Substitutions in an antibody Fv against bacterial ribosomal protein bS18

The starting design is an antibody Fv modelled against bS18, a protein of the bacterial small ribosomal subunit.

Target sequence: MPKTLKKRKQYKRFRKPSCPFRGRTELIDYKDVYRLKKFVTTRGRILAPERTGVSPRCQRKLAVEIKKARYMALLPYNELI

Starting design: VH: QVQLQQSGPELVRPGASVKMSCKASGYTITSYSMHWVKQRPGQALEWIGMILPLFDETTLNQKFRGKATLNVDKSSNTAYMQLSSLTSEDSAVYYCARITRDSSYWGQGTTLTVSS VL: DIQMTQSPASLSASVGETVTITCRASENIYDYFTWYQQKQGKSPQLLVYNGNKLAEGVPSRFSGSGSGTQFSLKINSLQPEDFGGYFCQHIGGSAWTFGGGTKLEVK

Folding the sequences together gives this model.
């Protein structure tokens, strides 16, 4: 049991998706709120790049555009309650 | 209490430019976007564009590119819109508005009349 | 840009009647949708946001429904103060497009 469970966990843990923007920062725009919603949780937290596969360059742009969308009240801020 | 106070009516000749103002009170203008809206008598609202003062970023409806210019003076807490190359089609009431997903605050409107 | 088709353009009804106004978006806008009321000579006022949530102070006889591309505003038991203009708006995108409006008039 313990050996088999560890193997299955390790076998599955390395399936990181490829960058959904293919490294193209111009595809990331706060005006496209429906696309941006896919990168925040229902409580408003920005998903980690380890979950989404977003490249480092695109992750920086994504954070900026989400900040604009939050400013517009189109996306929520991170909610603690 | 949030209020948007717009400048008074304008009567101008065709071909001229006009600059109208929208003074915000009850909040700091850089904290929200500002929208501009056109309404001709008895007609629908038409979205002109928005400015995001915190980011110094403007987005215009394609119909108004080259017609409208949006600015904000942070020190006076005032948004501005300039309309250029005026024609009779530009005669309307113009609103400034602070619009978010779940709130809106509108100015009282500025009437622009373009006549020979 | 997203197009917002609002209908009817005008509507006559009596006090106490129930009316429905509709707005169709040219593509999926989820719940990024707002209804406004505009009295003659006045600025628009928020009625419904997120497609179905009443703004503060709006009477419960107003209700919004729909999501995606089809949205409705229902006014139950019309009161004299309900006559006037109604507009929908898409919230977001490259153009924050308004519908063409509905004039609600007393019969």
């Amino acid at each position: 049991m313990p050996k088999t469970l560890k193997k299955r966990k390790q076998y599955k843990r390395f399936r990181k998706p490829s960058c959904p923007f293919r490294g193209r920062t111009e595809l990331i725009d706060y005006k496209d709120v429906y696309r941006l919603k896919k990168f925040v949780t229902t409580r408003g937290r920005i998903l980690a790049p380890e979950r989404t596969g977003v490249s480092p360059r695109c992750q920086r742009k994504l954070a900026v555009e989400i900040k604009k969308a939050r400013y517009m009240a189109l996306l929520p801020y991170n909610e603690l309650i | 209490q949030v209020q948007l106070q717009q400048s008074g009516p304008e009567l101008v000749r065709p071909g001229a430019s006009v600059k109208m103002s929208c003074k915000a009170s009850g909040y700091t203008i850089t904290s929200y976007s500002m929208h501009w809206v056109k309404q001709r008598p008895g007609q629908a609202l038409e979205w002109i564009g928005m400015i995001l003062p915190l980011f110094d970023e403007t987005t215009l409806n394609q119909k108004f590119r080259g017609k409208a210019t949006l600015n904000v003076d942070k020190s006076s807490n005032t948004a501005y819109m300039q309309l250029s190359s005026l024609t009779s089609e530009d005669s309307a009431v113009y609103y400034c508005a602070r619009i978010t997903r779940d709130s809106s605050y509108w100015g009282q409107g500025t009437t622009l009349t373009v006549s020979s | 840009d997203i197009q917002m088709t609002q209908s009817p353009a005008s509507l006559s009804a009596s006090v106490g009647e129930t009316v429905t106004i509709t707005c169709r978006a040219s593509e999926n806008i989820y719940d990024y949708f707002t209804w406004y009321q505009q009295k003659q000579g006045k600025s628009p006022q928020l009625l419904v946001y997120n497609g179905n949530k009443l703004a503060e102070g709006v009477p419960s006889r107003f209700s919004g429904s729909g999501s995606g591309t089809q949205f409705s505003l229902k006014i139950n038991s019309l009161q004299p103060e309900d006559f006037g203009g109604y507009f929908c708006q898409h919230i977001g995108g490259s153009a924050w497009t308004f519908g063409g409006g509905t004039k609600l008039e007393v019969k």

All structures and binding outcomes here are computed, not measured. HC and LC mark the binder's heavy and light chains, each numbered sequentially.

The heavy chain gathers around target Y71 and M72, near the end of a helix, and HC E57 forms a salt bridge with target K68. The light chain covers target V33, Y34 and K37 on another helix and reaches target L74. Each variant builds on the best design so far, called the working design.

All told, the HC S31Y, HC E57M variant is predicted to bind more weakly. HC S31 in CDR-H1 only grazes target Y71, while HC E57 in CDR-H2 pairs with target K68. Methionine cannot make that salt bridge, a plausible cost, although the variant has no reliable pose to confirm it.

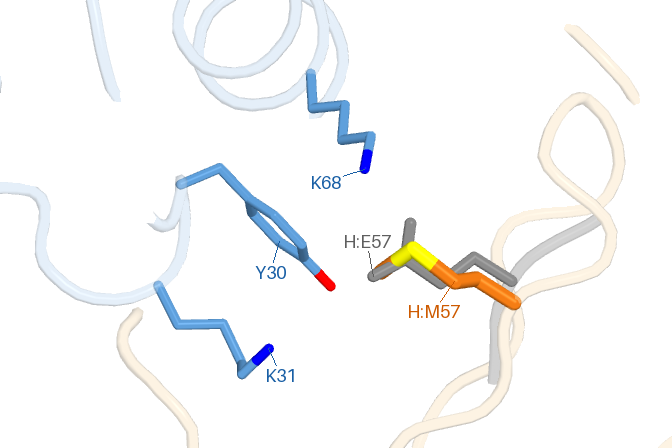
HC E57M laid onto the earlier pose, with the old side chain gray, the new one orange, and target Y30, K31 and K68 blue. Only one of the repeated predictions is pictured each time, with dashes for its possible hydrogen bonds; the text goes by what most predictions agree on, which may be fewer bonds.

For HC S33F with LC Y30Q, the direction of predicted binding is downward. HC S33 rests on target M72, and LC Y30 in CDR-L1 on target Y34. The new placement is uncertain, but phenylalanine may crowd the first site, and glutamine gives up an aromatic face at the second.

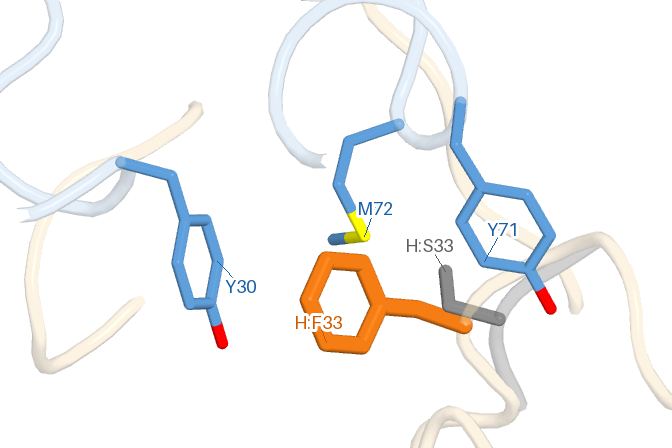
HC S33F laid onto the earlier pose, beside target Y30, Y71 and M72.

Carrying HC I29V and HC P53E, the binder is expected to be weaker than the working design. Both original residues merely brush target Y71, and no dependable pose emerges, so contacts do not explain the loss. Altered shapes of CDR-H1 and CDR-H2 are one possibility.

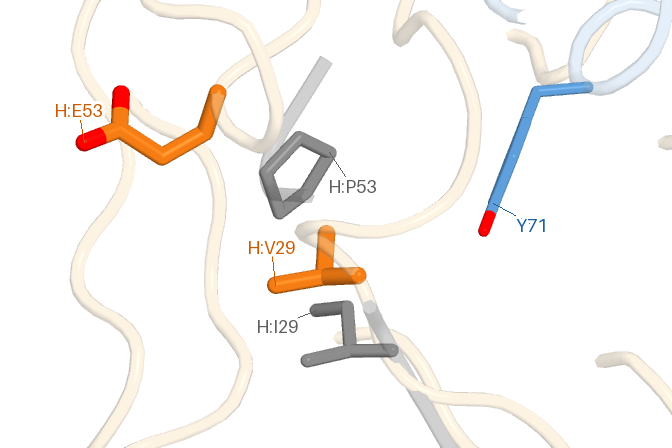
HC P53E and HC I29V near target Y71.

Following HC S33Q and HC R101N, predicted binding is essentially unaltered. Glutamine keeps the contact with target M72. Asparagine removes a CDR-H3 positive charge from beside target K37 but scarcely reaches target A73. HC T59 gains a hydrogen bond to target Y30 while HC T100 loses its packing on target A73, so the effects may cancel. The starting design remains the working design.

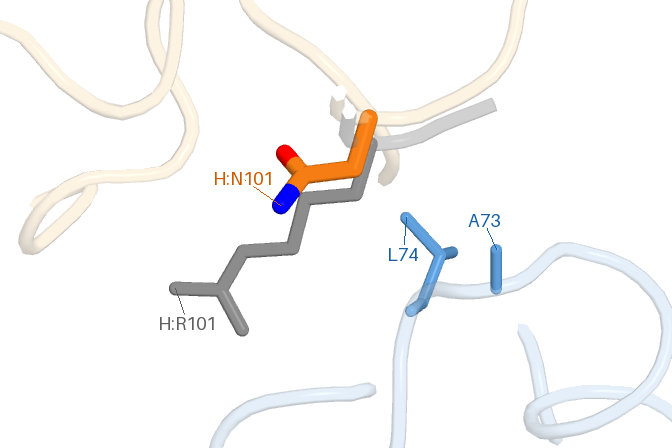
HC R101N with target A73 and L74.

What HC Y32H with HC F55Y does to modelled binding is improve it. Histidine preserves the backbone hydrogen bond to target Y71. Tyrosine stays against target K68 and Y71 but leaves target K67. Its hydroxyl may suit this lysine-rich edge, though no new contact accounts for the gain and neither substitution is isolated. Both enter the working design.

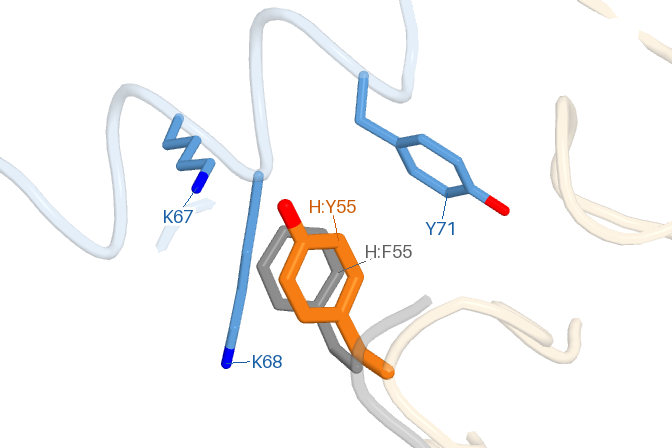
HC F55Y with target K67, K68 and Y71.

Variant HC S33F, HC E57Q is predicted to be strongly affinity-lowering. It cannot be placed with confidence. A bulky ring again replaces the serine beside target M72, and glutamine, although close to glutamate in size, lacks the charge to pair with target K68. Either could be responsible.

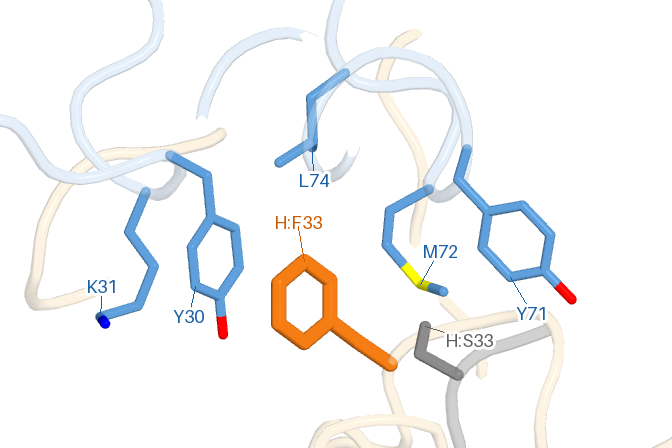
HC S33F among target Y30, K31, Y71, M72 and L74.

Overall, the LC Y32E, LC W96F variant is computed to bind more weakly. LC Y32 lies against target V33, Y34, K37 and L74 and hydrogen-bonds to the backbone of that leucine, whereas glutamate only skims target V33 and Y34. In CDR-L3, phenylalanine keeps target M72 but loses target L74. The lost aromatic surface probably outweighs any attraction between glutamate and the nearby lysine.

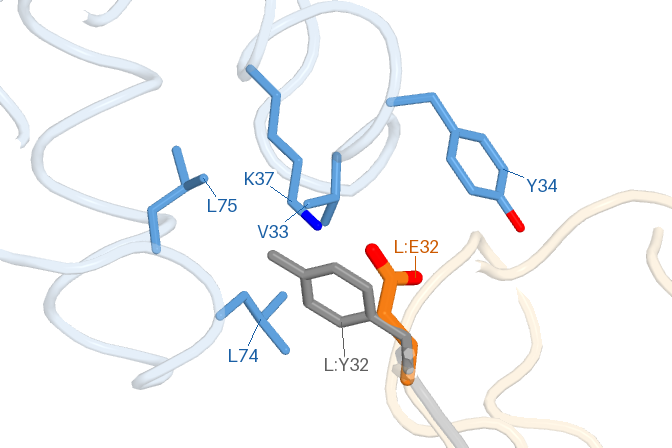
LC Y32E with target V33, Y34, K37, L74 and L75.

With HC L52V and HC E57D, predicted binding moves downward. Valine retains target Y30 and M72 but no longer reaches target Y71. Aspartate trades the salt bridge to target K68 for one to target K31 and hydrogen-bonds to target Y30, but approaches the negative target D29. Despite new light-chain contacts with target Y34, HC H32 loses its bond to target Y71 and HC S33 leaves target M72. Side-chain reach seems to matter in CDR-H2.

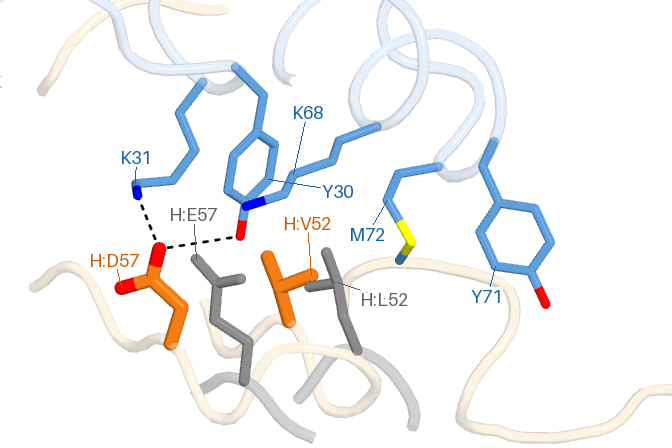
HC L52V and HC E57D with target Y30, K31, K68, Y71 and M72.

Carrying HC T59R and LC I29R, the binder is predicted to be weaker than the working design. HC T59 sits against target K31, and LC I29 lightly touches target Y34. The variant's pose is unresolved, but long cationic side chains plausibly fit poorly on a surface already rich in lysine.

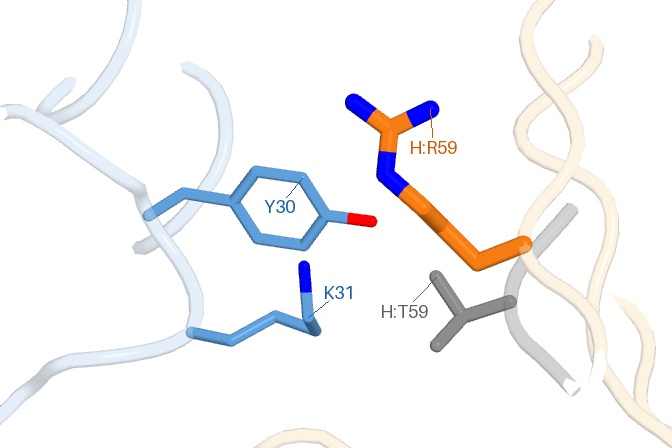
HC T59R beside target Y30 and K31.

Following HC S33A and LC A95P, computed binding is enhanced. Alanine keeps the contact with target M72, a natural partner for a methyl group. LC position 95 has no stable target contact before or after, so proline may act by shaping CDR-L3. Packing appears between HC E57 and target Y30, LC I2 and target Y34, and LC Y30 and target K37. LC G93 loses its backbone bond to target K31, and LC W96 leaves target L74. Both substitutions are carried forward, with the credit undivided.

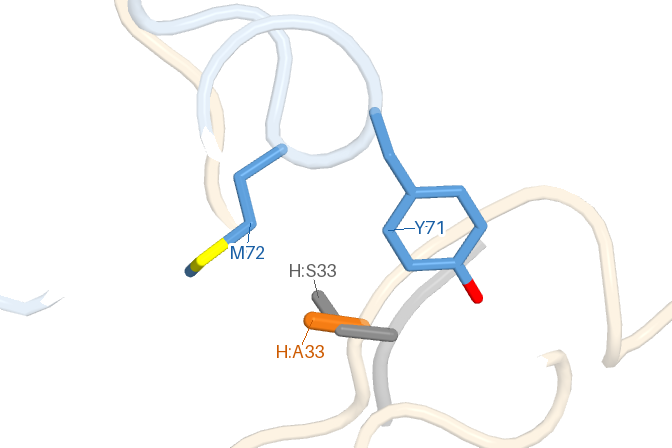
HC S33A with target Y71 and M72.

What HC H35F with LC G92V does to predicted binding is reduce it sharply. Phenylalanine makes fuller contact with target M72 than histidine does. However, the backbone of LC G92 hydrogen-bonds to target V33 and Y34, whereas valine only brushes target K31. LC I2 and LC I29 also lose target Y34, suggesting that a side chain here disturbs the close approach of CDR-L3.

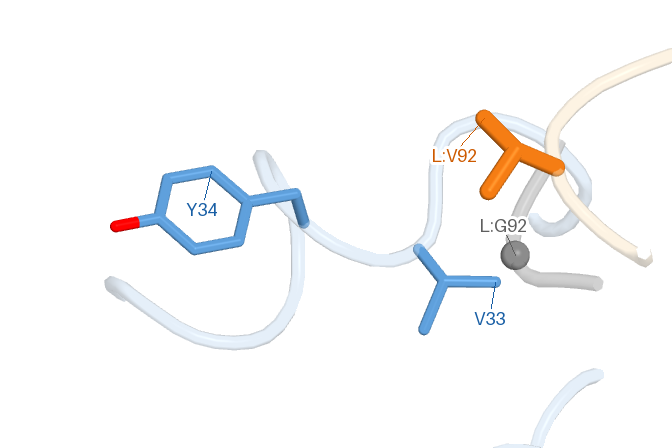
LC G92V beside target V33 and Y34.

Variant LC Y32W, LC G93D is modelled as strongly affinity-lowering. Tryptophan keeps the tyrosine's packing and adds target L75, but loses the hydrogen bond to the target L74 backbone. Aspartate bonds to the backbone of target V33 and Y34, yet sits near target D32. That repulsion and the missing hydroxyl may outweigh the added contacts, and HC A33 also loses target M72.

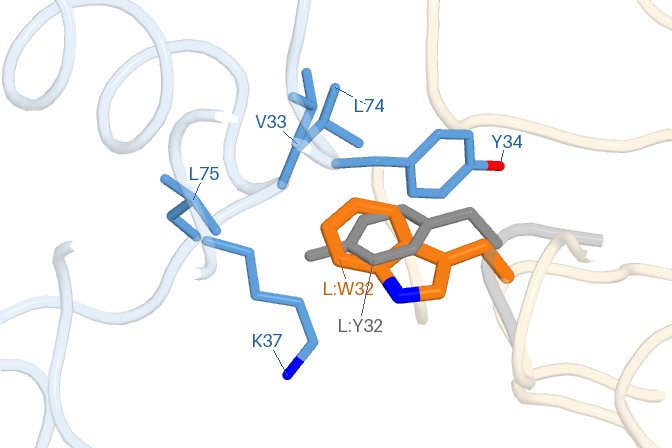
LC Y32W with target V33, Y34, K37, L74 and L75.

All told, the LC I29L, LC W96Y variant is expected to bind more weakly. Leucine still meets target Y34 and tyrosine still meets target M72, so the contacts leave the result unexplained. The precise shape of isoleucine or the broader tryptophan ring may matter.

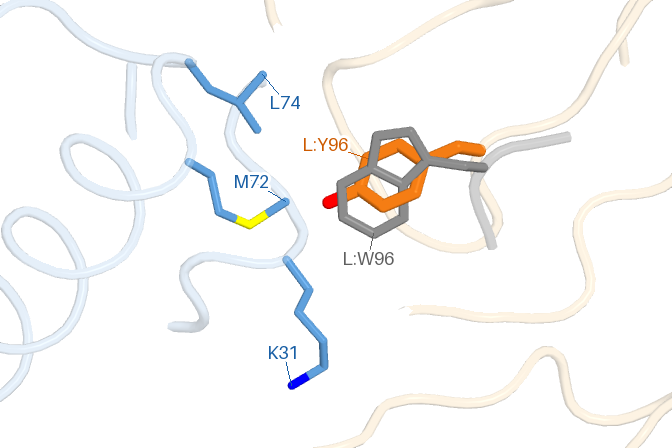
LC W96Y with target K31, M72 and L74.

For HC L54F with LC Y30R, the predicted direction is steeply downward. Phenylalanine stays on target Y71, as leucine does. Arginine keeps the contacts with target Y34 and K37 but puts a positive charge beside that lysine, and LC I2 and LC H90 lose their packing against target Y34. Repulsion is a likely contributor, though the heavy-chain change may share the blame.

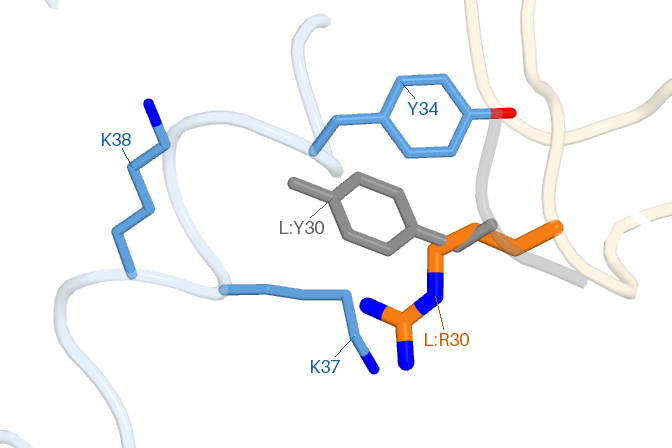
LC Y30R with target Y34, K37 and K38.

Carrying HC Y55G and HC E57V, the binder is predicted to be far weaker than the working design. Glycine removes the ring lying on target K68 and Y71, and valine replaces the glutamate that touches target Y30 and pairs with target K68. No trustworthy pose results, consistent with CDR-H2 losing much of its hold.

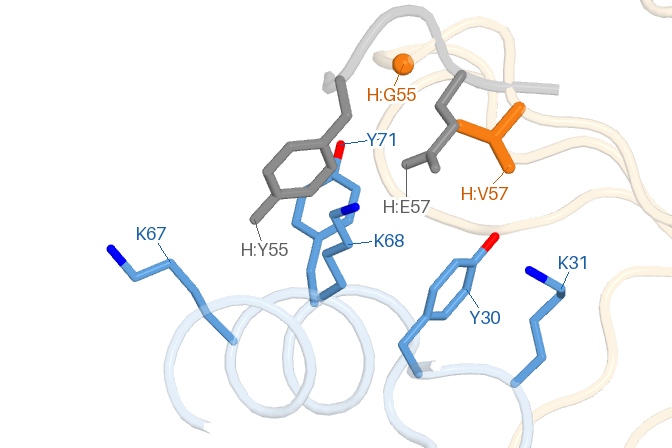
HC E57V and HC Y55G with target Y30, K31, K67, K68 and Y71.

Following HC R101K and LC N52D, modelled binding is enhanced. In the working design the arginine rests on target L74, while lysine instead makes a backbone-to-backbone hydrogen bond with target A73. LC position 52 in CDR-L2 has no persistent contact either way, although aspartate may complement the basic target from a distance. Their contributions cannot be separated, and both are kept.

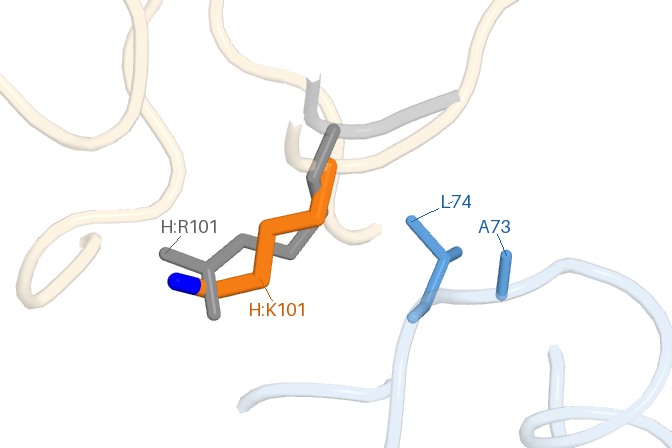
HC R101K with target A73 and L74.

Variant LC G92W, LC W96Y is computed to be strongly affinity-lowering. The new tryptophan keeps the backbone bond to target V33 and lies against target V33, Y34 and K37, but loses the bond to target Y34. Tyrosine retains target M72 and bonds to the target K31 backbone. Meanwhile LC I2, LC I29 and LC Y30 all lose target Y34, so the added bulk appears to displace existing packing.

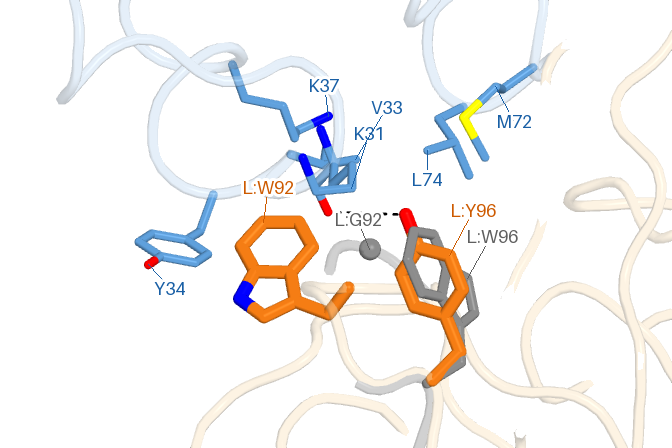
LC G92W and LC W96Y with target K31, V33, Y34, K37, M72 and L74.

The best design overall carries HC Y32H, S33A, F55Y and R101K with LC N52D and A95P. It is predicted to bind far better than the start, and its modelled interface is moderately confident.

Final design: VH: QVQLQQSGPELVRPGASVKMSCKASGYTITSHAMHWVKQRPGQALEWIGMILPLYDETTLNQKFRGKATLNVDKSSNTAYMQLSSLTSEDSAVYYCARITKDSSYWGQGTTLTVSS VL: DIQMTQSPASLSASVGETVTITCRASENIYDYFTWYQQKQGKSPQLLVYNGDKLAEGVPSRFSGSGSGTQFSLKINSLQPEDFGGYFCQHIGGSPWTFGGGTKLEVK

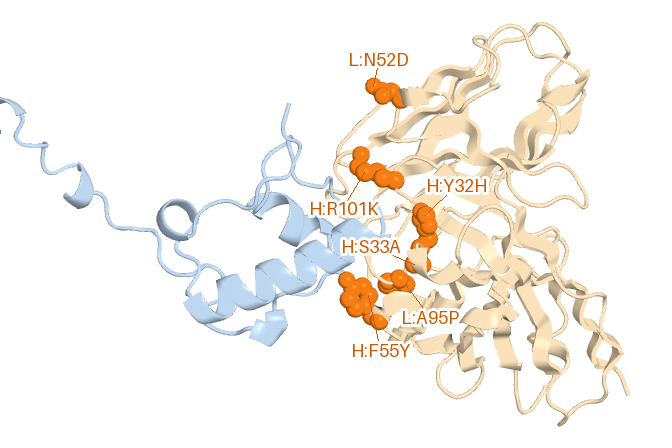
The final complex, with the target pale blue, the binder pale orange and side chains that differ from the start as orange spheres.

The predictions favor a binder that covers both the target Y71 and M72 patch and the target Y34 patch, although paired substitutions make each positional preference an inference. At the first, they favor a small residue such as alanine at HC 33, leucines at HC 52 and 54, tyrosine at HC 55 and tryptophan at LC 96. Glutamate at HC 57 has both the charge and the reach for target K68. At the second, they favor isoleucine at LC 29, tyrosines at LC 30 and 32, and glycine at LC 92 for close backbone hydrogen bonding. Histidine at HC 32, lysine at HC 101, aspartate at LC 52 and proline at LC 95 accompany the gains.

The predictions disfavor phenylalanine at HC 33, bulk at LC 92, shortened CDR-H2 side chains, new arginines near target K31 or K37, and acids placed beside target D29 or D32. Added contacts do not appear to help when they cost the packing already around target Y34.